A phenylalanine on a strand near the C-terminus is the landmark of this site on the target, a bacterial DUF4406 domain-containing protein. The binder is a nanobody whose CDR3 loop pairs with that strand, while CDR2 and the framework meet neighbouring helices and the chain's end.

Target: MKIYIAGKITKCLNFKAKFGAAEEKLCAEGHIVMNPAVLPGRFDFDDYMHICYAMIDVCDAVYFLDNWQDSRGAKLEMEYSIASGKMVLFEAMQAENLGNMMI

Starting nanobody: QVQLQESGGGLVQAGGSLRLSCAASGSLFSNDILGWYRQAPGKQRELVAAILPSGRTNYANSVKGRFTISRDNAANTVYLQMNSLKPEDTAVYYCNVLRRLSPNIIKIYWGQGTQVTVSS

This is the structural model for those sequences.
């Protein structure tokens, strides 16, 4: 599958390592990975959301890191993934609780 | 696999009521999350109402007190009762199912949509 990685970047000291580790795991499983952590810094929040929604559009699934609920951007990407009918994958076992976490 | 088909949309005057139905061709699972969304022209699709496996319901602030989501497991159907309709409620209404495939995986099924038009 083509998979976009969603998780906390802002105020996350090791975000490149977390996204990189997820990318390595998913690539080893035979997936094509879209990793937004490689984007240059210092753009506006809305710029990143616009770019990242386009990245999600071309993917089959979105893989949510265990810290995604602490990220405004990743929570918006969850809403976008649902609206776009993307398969939702979790690093942690969170599928049972998704309704409680969003609603 | 589940296929979803909405019905019950139409034209109604402001202050009126409509009841939307969403029939599933496959079985609805007890742990599915069921929702109604709407999309007005030029806007993003937004959550209107959801019903959790526990039976707990949640609503968008714009519809609280006016709309009620419910499910009938024997009929494989989810409903949206819409009362006190306003022109701002005009949209295509979609039902969906969030289905847990594993502790780590959710698959999302969408209906085809039904038009609701509220005239002033």
């Amino acid at each position: 599958m083509k998979i976009y990685i969603a998780g906390k970047i802002t105020k996350c000291l090791n975000f490149k390592a977390k996204f990189g580790a997820a990318e390595e795991k998913l690539c080893a499983e035979g997936h094509i990975v879209m990793n937004p952590a490689v984007l240059p810094g210092r753009f506006d929040f809305d710029d990143y959301m616009h770019i990242c929604y386009a990245m999600i559009d071309v993917c089959d699934a979105v893989y949510f890191l265990d810290n995604w609920q602490d990220s405004r951007g990743a929570k918006l990407e969850m809403e976008y993934s649902i609206a776009s009918g993307k398969m939702v994958l979790f690093e942690a076992m969170q599928a049972e609780n998704l309704g409680n976490m969003m609603i | 696999q589940v296929q979803l088909q909405e019905s019950g949309g139409g034209l109604v005057q402001a202050g009126g009521s409509l009841r939307l139905s969403c029939a599933a061709s496959g079985s609805l699972f007890s742990n599915d999350i069921l929702g109604w969304y709407r999309q007005a022209p030029g806007k993003q699709r937004e959550l209107v109402a959801a019903i959790l496996p526990s039976g707990r319901t949640n609503y968008a602030n714009s519809v609280k007190g006016r709309f009620t989501i419910s499910r009938d497991n024997a009929a494989n159907t989810v409903y949206l009762q819409m009362n006190s309709l306003k022109p701002e409620d005009t949209a295509v209404y979609y039902c969906n199912v969030l289905r847990r495939l594993s502790p780590n995986i959710i698959k999302i099924y969408w209906g085809q949509g039904t038009q609701v038009t509220v005239s002033s």

Numbering runs sequentially along each chain, not by an antibody scheme. Every structure and effect here comes from computation, not measurement. Substitutions are always in the binder, and each mutant is compared with the parent, the best design so far.

## Mutant 1: A50M, L52W

In CDR2, Ala50 has no steady contact and Leu52 rests on target Gly99. Where does A50M with L52W land relative to the parent?

Prediction: below it. The pose changes, with Met50 on target Gly99 and Trp52 on target Ala95. The added bulk may not fit the original arrangement.

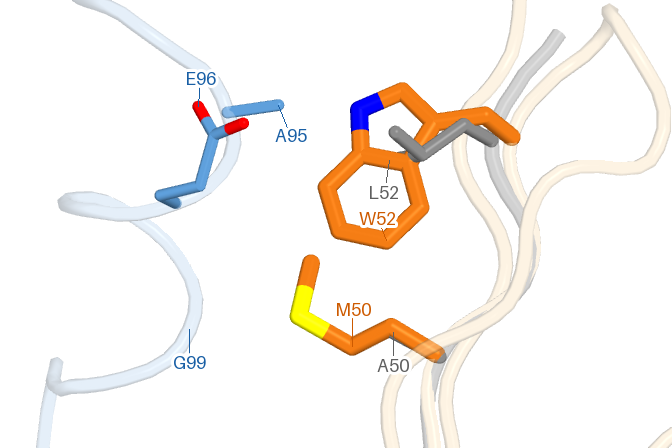
L52W and A50M near target Ala95, Glu96 and Gly99, with the old binder overlaid on the new pose (old side chains gray, new orange, target blue). Here and below, any dashes link polar atoms that lie close in one sampled model; the text goes by what most predictions agree on, which may be fewer bonds.

## Mutant 2: I105F, I108L

In CDR3, Ile105 touches target Met87 and Leu89, and Ile108 touches target Ile82 and Gly85. What do I105F and I108L do to affinity?

Prediction: they reduce it sharply, and no reliable pose emerges. Isoleucine's branching favors an extended backbone, so losing it may undermine strand pairing.

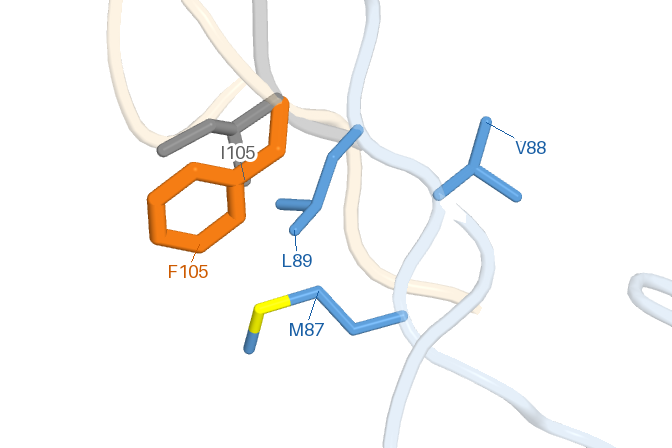
I105F overlaid on the parent's pose, beside target Met87, Val88 and Leu89.

## Mutant 3: S54D, N104Y

Ser54 in CDR2 has no steady contact. Asn104 in CDR3 hydrogen-bonds to the backbone of target Phe90 and Ala92 and touches target Met93. Do S54D and N104Y leave binding intact?

Prediction: yes, and they improve it, making this the new parent. Tyr104 keeps the backbone pairing with target Phe90 and lies across target Glu91, Ala92 and Met93. Asp54 finds no steady partner, so the ring's broader packing is the likelier cause, though neither substitution is tested alone.

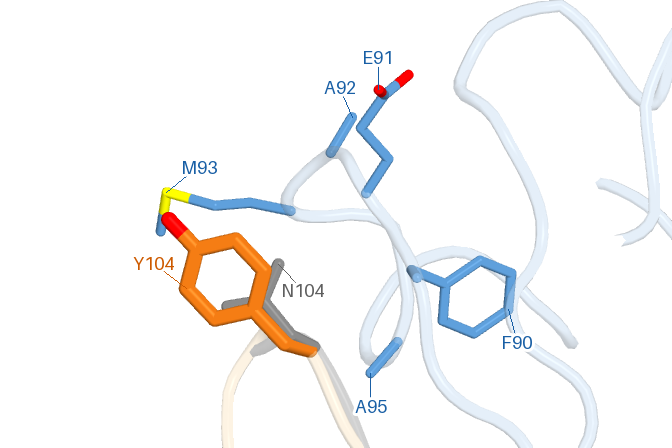
N104Y beside target Phe90, Glu91, Ala92 and Met93.

## Mutant 4: T57W, Y104V

Thr57 in CDR2 has no steady contact, while Tyr104 covers target Glu91 to Met93. Would T57W with Y104V be a gain or a loss?

Prediction: a loss. The binder shifts, and Val104 meets target Lys25, Glu29, Tyr63 and Ala92, while Trp57 stays unengaged. The tyrosine may have helped hold the loop in place.

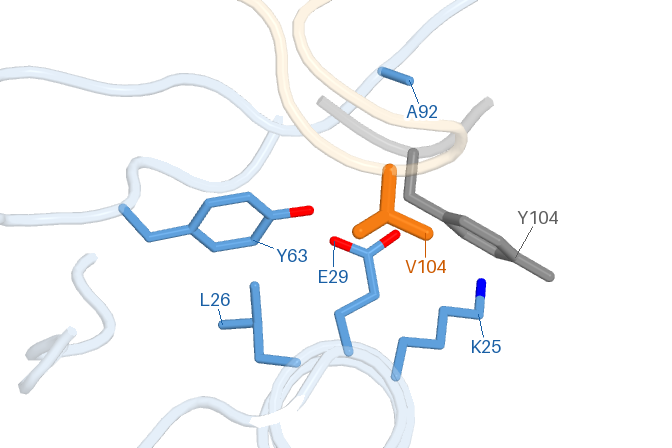
Y104V near target Lys25, Glu29 and Tyr63, with the old binder overlaid on the new pose.

## Mutant 5: R100Y, I105E

Arg100 in CDR3 lies against target Ala95 and Glu96, and Ile105 against target Met87 and Leu89. Where does R100Y with I105E land?

Prediction: far below the parent. In a changed pose, Tyr100 hydrogen-bonds to target Glu79 and Glu105 has no lasting contact. A charge probably suits the greasy methionine and leucine patch poorly.

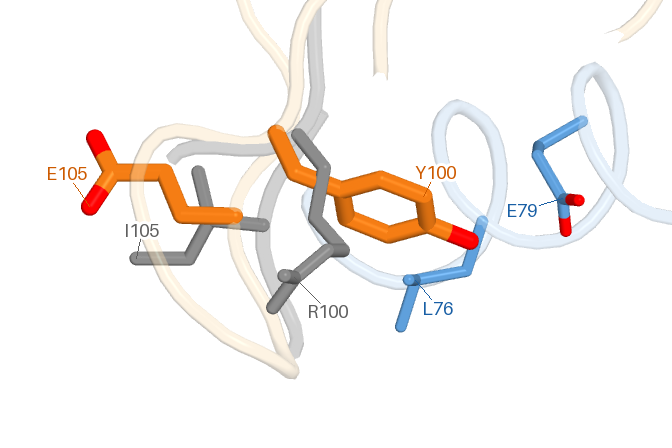
R100Y and I105E with target Leu76 and Glu79, the old binder overlaid on the new pose.

## Mutant 6: Y104F, I106L

Like Tyr104, Ile106 pairs with the strand, bonding to the backbone of target Val88 and touching target Phe90, Ala95 and Leu98. What do Y104F and I106L do to affinity?

Prediction: they lower it greatly. The pairing slips, so Leu106 bonds to target Phe90 and Phe104 to target Ala92. Either the lost hydroxyl or the altered branching could be responsible.

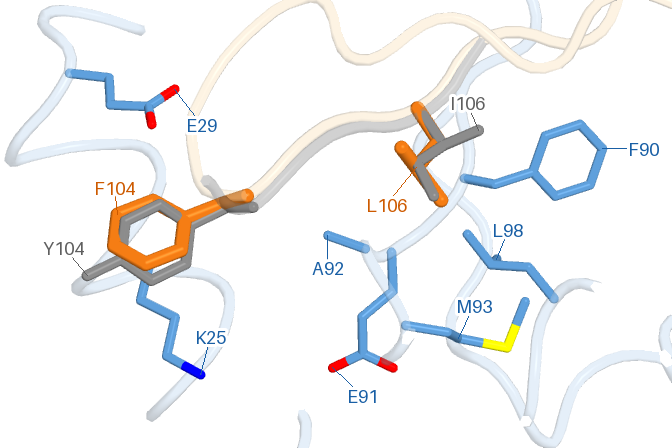
Y104F and I106L near target Phe90 and Ala92, with the old binder overlaid on the new pose.

## Mutant 7: L52I

Leu52 now touches target Gly99 and Ile103. Does L52I leave binding intact?

Prediction: yes, and it improves it, so this becomes the parent. Ile52 keeps the same partners, and binder Ile33 in CDR1 now reaches target Gly99 and Met102. The new shape seems to let its neighbour settle against the helix.

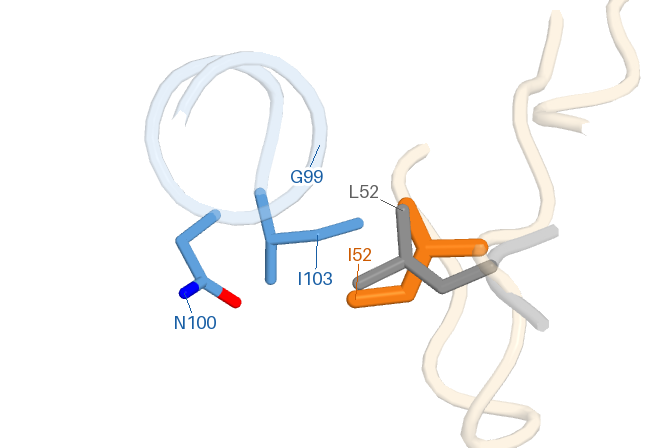
L52I beside target Gly99, Asn100 and Ile103.

## Mutant 8: T57S, I106Y

Thr57 grazes target Ile103, and Ile106 nestles among target Phe90, Ala95 and Leu98. Would T57S with I106Y be a gain or a loss?

Prediction: a loss. Ser57 changes little, and Tyr106 adds a hydrogen bond to the backbone of target Leu98. However, binder Arg100 leaves target Ala95 and Glu96, and binder Pro103 loses its backbone bond to target Ala95. The larger ring may push the loop aside.

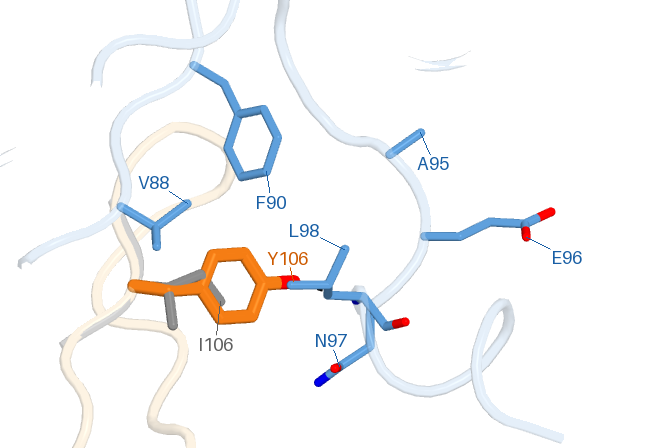
I106Y among target Val88, Phe90, Ala95 and Leu98.

## Mutant 9: R56Q, S102Y

Arg56 in CDR2 hydrogen-bonds to target Asn100, and Ser102 in CDR3 only brushes target Ala95. Where does R56Q with S102Y land?

Prediction: far below the parent, with no dependable pose. Glutamine may be too short to replace arginine, or tyrosine may crowd the loop.

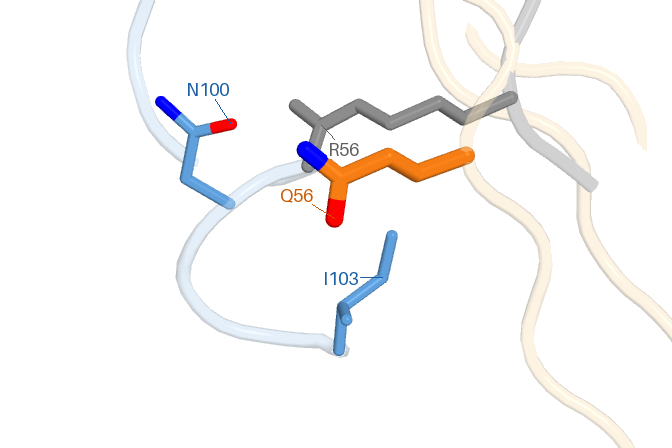
R56Q near target Asn100 and Ile103.

## Mutant 10: Y104S, I105F

Tyr104 and Ile105 together cover the target from Met87 to Met93. What do Y104S and I105F do to affinity?

Prediction: they cut it steeply, and the binder cannot be placed with confidence. Serine offers little packing surface, and phenylalanine may fit the strand poorly.

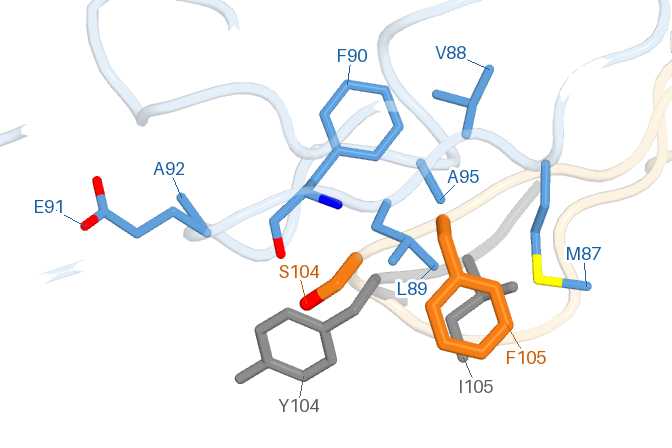
Y104S and I105F overlaid on the parent's pose, along target Met87 to Ala92.

## Mutant 11: I33T, I108F

Ile33 rests on target Gly99 and Met102, and Ile108 on target Ile82 and Gly85. Do I33T and I108F leave binding intact?

Prediction: no, they impair it severely. The smaller, polar Thr33 hardly reaches its partners. Phe108 touches target Ile82 and Val88 but appears to displace binder Leu98 and Trp110, which both lose target Ile82.

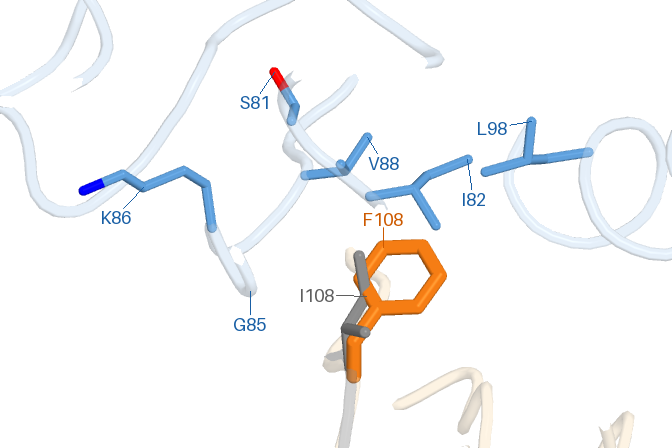
I108F near target Ile82, Gly85 and Val88.

## Mutant 12: Y104W, I108F

Tyr104 spans target Glu91 to Met93, and Ile108 meets target Ile82 and Gly85. Would Y104W with I108F be a gain or a loss?

Prediction: a large loss. Trp104 keeps the backbone pairing but misses target Glu91. Phe108 again touches target Ile82 and Val88, and binder Leu98 again loses target Ile82, suggesting crowding. Binder Ile33 and Ile52 also shed contacts.

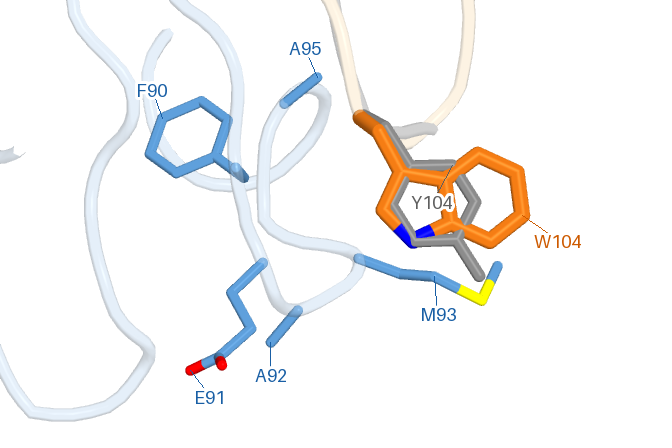
Y104W beside target Phe90, Glu91, Ala92 and Met93.

## Mutant 13: N58R

Asn58 in CDR2 hydrogen-bonds to the backbone of target Met102 and touches target Ile103. Where does N58R land?

Prediction: on par, so the parent stays. Arg58 makes the same contacts, and its charge finds no partner.

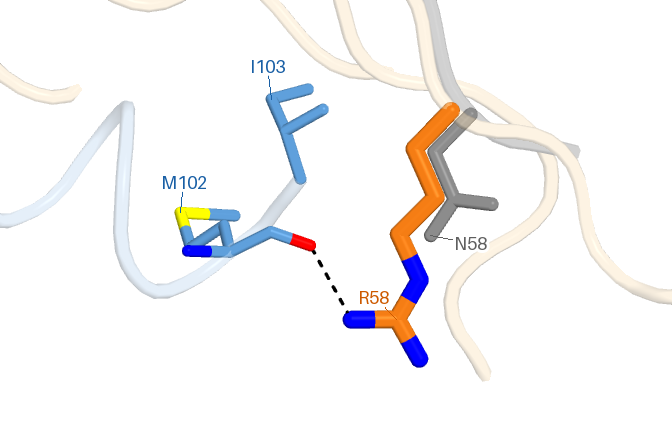
N58R beside target Met102 and Ile103.

## Mutant 14: N58R, R100A

Asn58 contacts target Met102 and Ile103, while Arg100 leans on target Ala95 and Glu96. What do N58R and R100A do to affinity?

Prediction: they raise it, and both carry forward. Ala100 keeps target Ala95, Arg58 forms a salt bridge with target Glu79, and framework Tyr37 gains target Ala83, although binder Trp110 leaves target Ile82. Since N58R alone changes little, trimming Arg100 seems to matter, perhaps by letting the binder resettle.

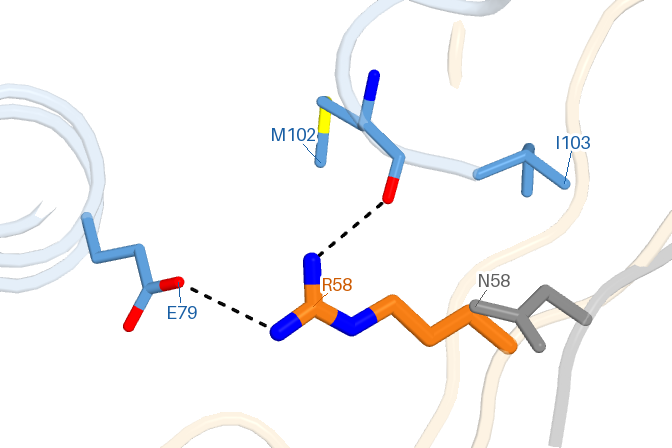
N58R with target Glu79, Met102 and Ile103.

## Mutant 15: Y104L

Tyr104 still pairs with target Phe90 and covers target Glu91 to Met93. Does Y104L leave binding intact?

Prediction: no, it impairs it badly, leaving no trustworthy pose. This lone substitution suggests that hydrophobicity cannot replace the tyrosine's flat ring and polar tip.

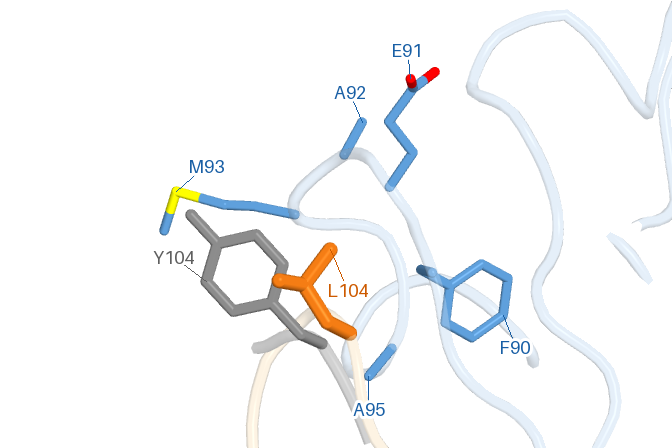
Y104L overlaid on the parent's pose, beside target Phe90 to Met93.

## Mutant 16: R56L, I108W

Arg56 bonds to target Asn100, and Ile108 touches target Ile82. Would R56L with I108W be a gain or a loss?

Prediction: a heavy loss, with the pose left uncertain. Leucine's side chain cannot hydrogen-bond, and tryptophan may be too bulky.

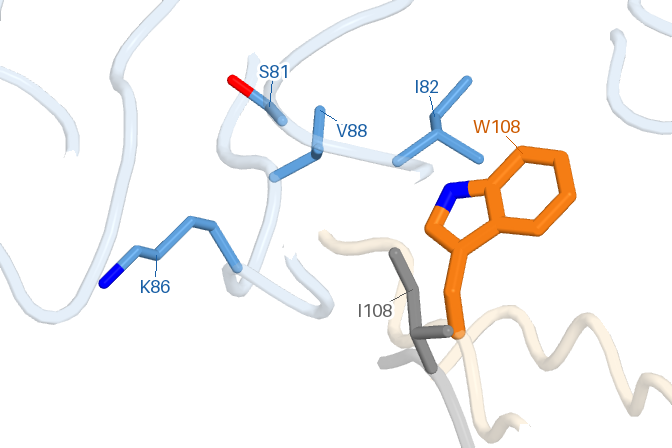
I108W near target Ser81, Ile82 and Val88.

## Mutant 17: I52L

Ile52 sits on target Gly99 and Ile103. Where does the reversion I52L land?

Prediction: below the parent. Leu52 keeps only target Gly99, and binder Ile33 loses target Gly99 and Met102, supporting the idea that Ile52 helps position its neighbour.

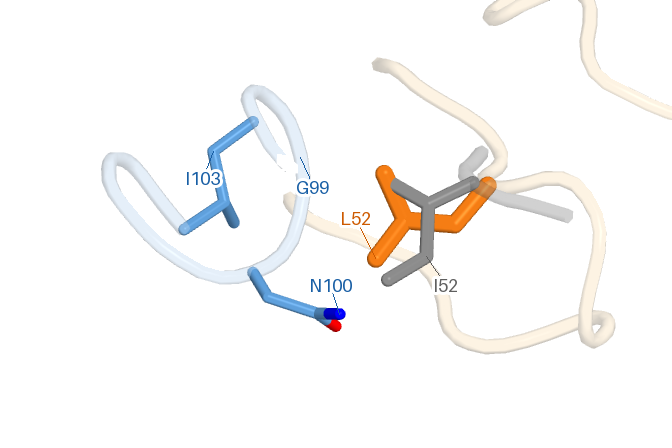
I52L beside target Gly99, Asn100 and Ile103.

## What the target wants

Mutant 14 is the best design, carrying L52I, S54D, N58R, R100A and N104Y. Its interface is modelled with confidence, and it is predicted to bind far better than the starting nanobody.

Final nanobody: QVQLQESGGGLVQAGGSLRLSCAASGSLFSNDILGWYRQAPGKQRELVAAIIPDGRTRYANSVKGRFTISRDNAANTVYLQMNSLKPEDTAVYYCNVLRALSPYIIKIYWGQGTQVTVSS

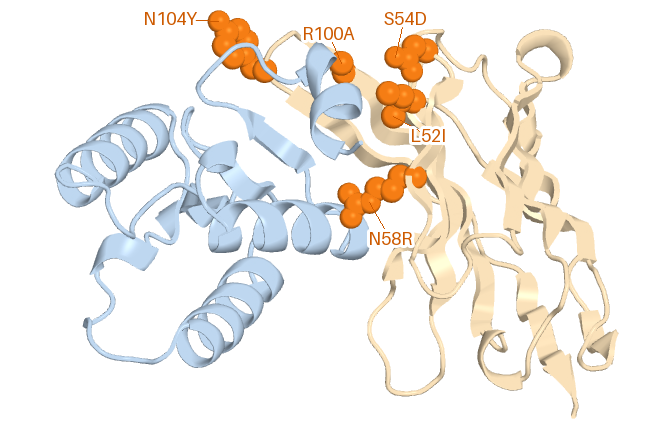
The final complex, with the target pale blue, the binder pale orange and side chains that differ from the start as orange spheres.

The predictions favor a CDR3 whose backbone pairs with target Val88, Phe90, Gln94 and Ala95. They favor Tyr104 over target Glu91 to Met93, and compact, branched isoleucines at binder positions 105, 106 and 108, facing target Leu89, Leu98 and Ile82 respectively. Binder Ile33 and Ile52 together cover target Gly99, while framework Tyr37 and Trp110 meet target Ala83. Binder Arg56 bonds to target Asn100, and Arg58 reaches target Glu79 when paired with the small Ala100.

They argue against replacing Tyr104, putting leucine or tryptophan at binder position 52, or placing rings, leucine or charge where the CDR3 isoleucines sit. Those last warnings rest on paired substitutions, so the blame on any single position is less certain.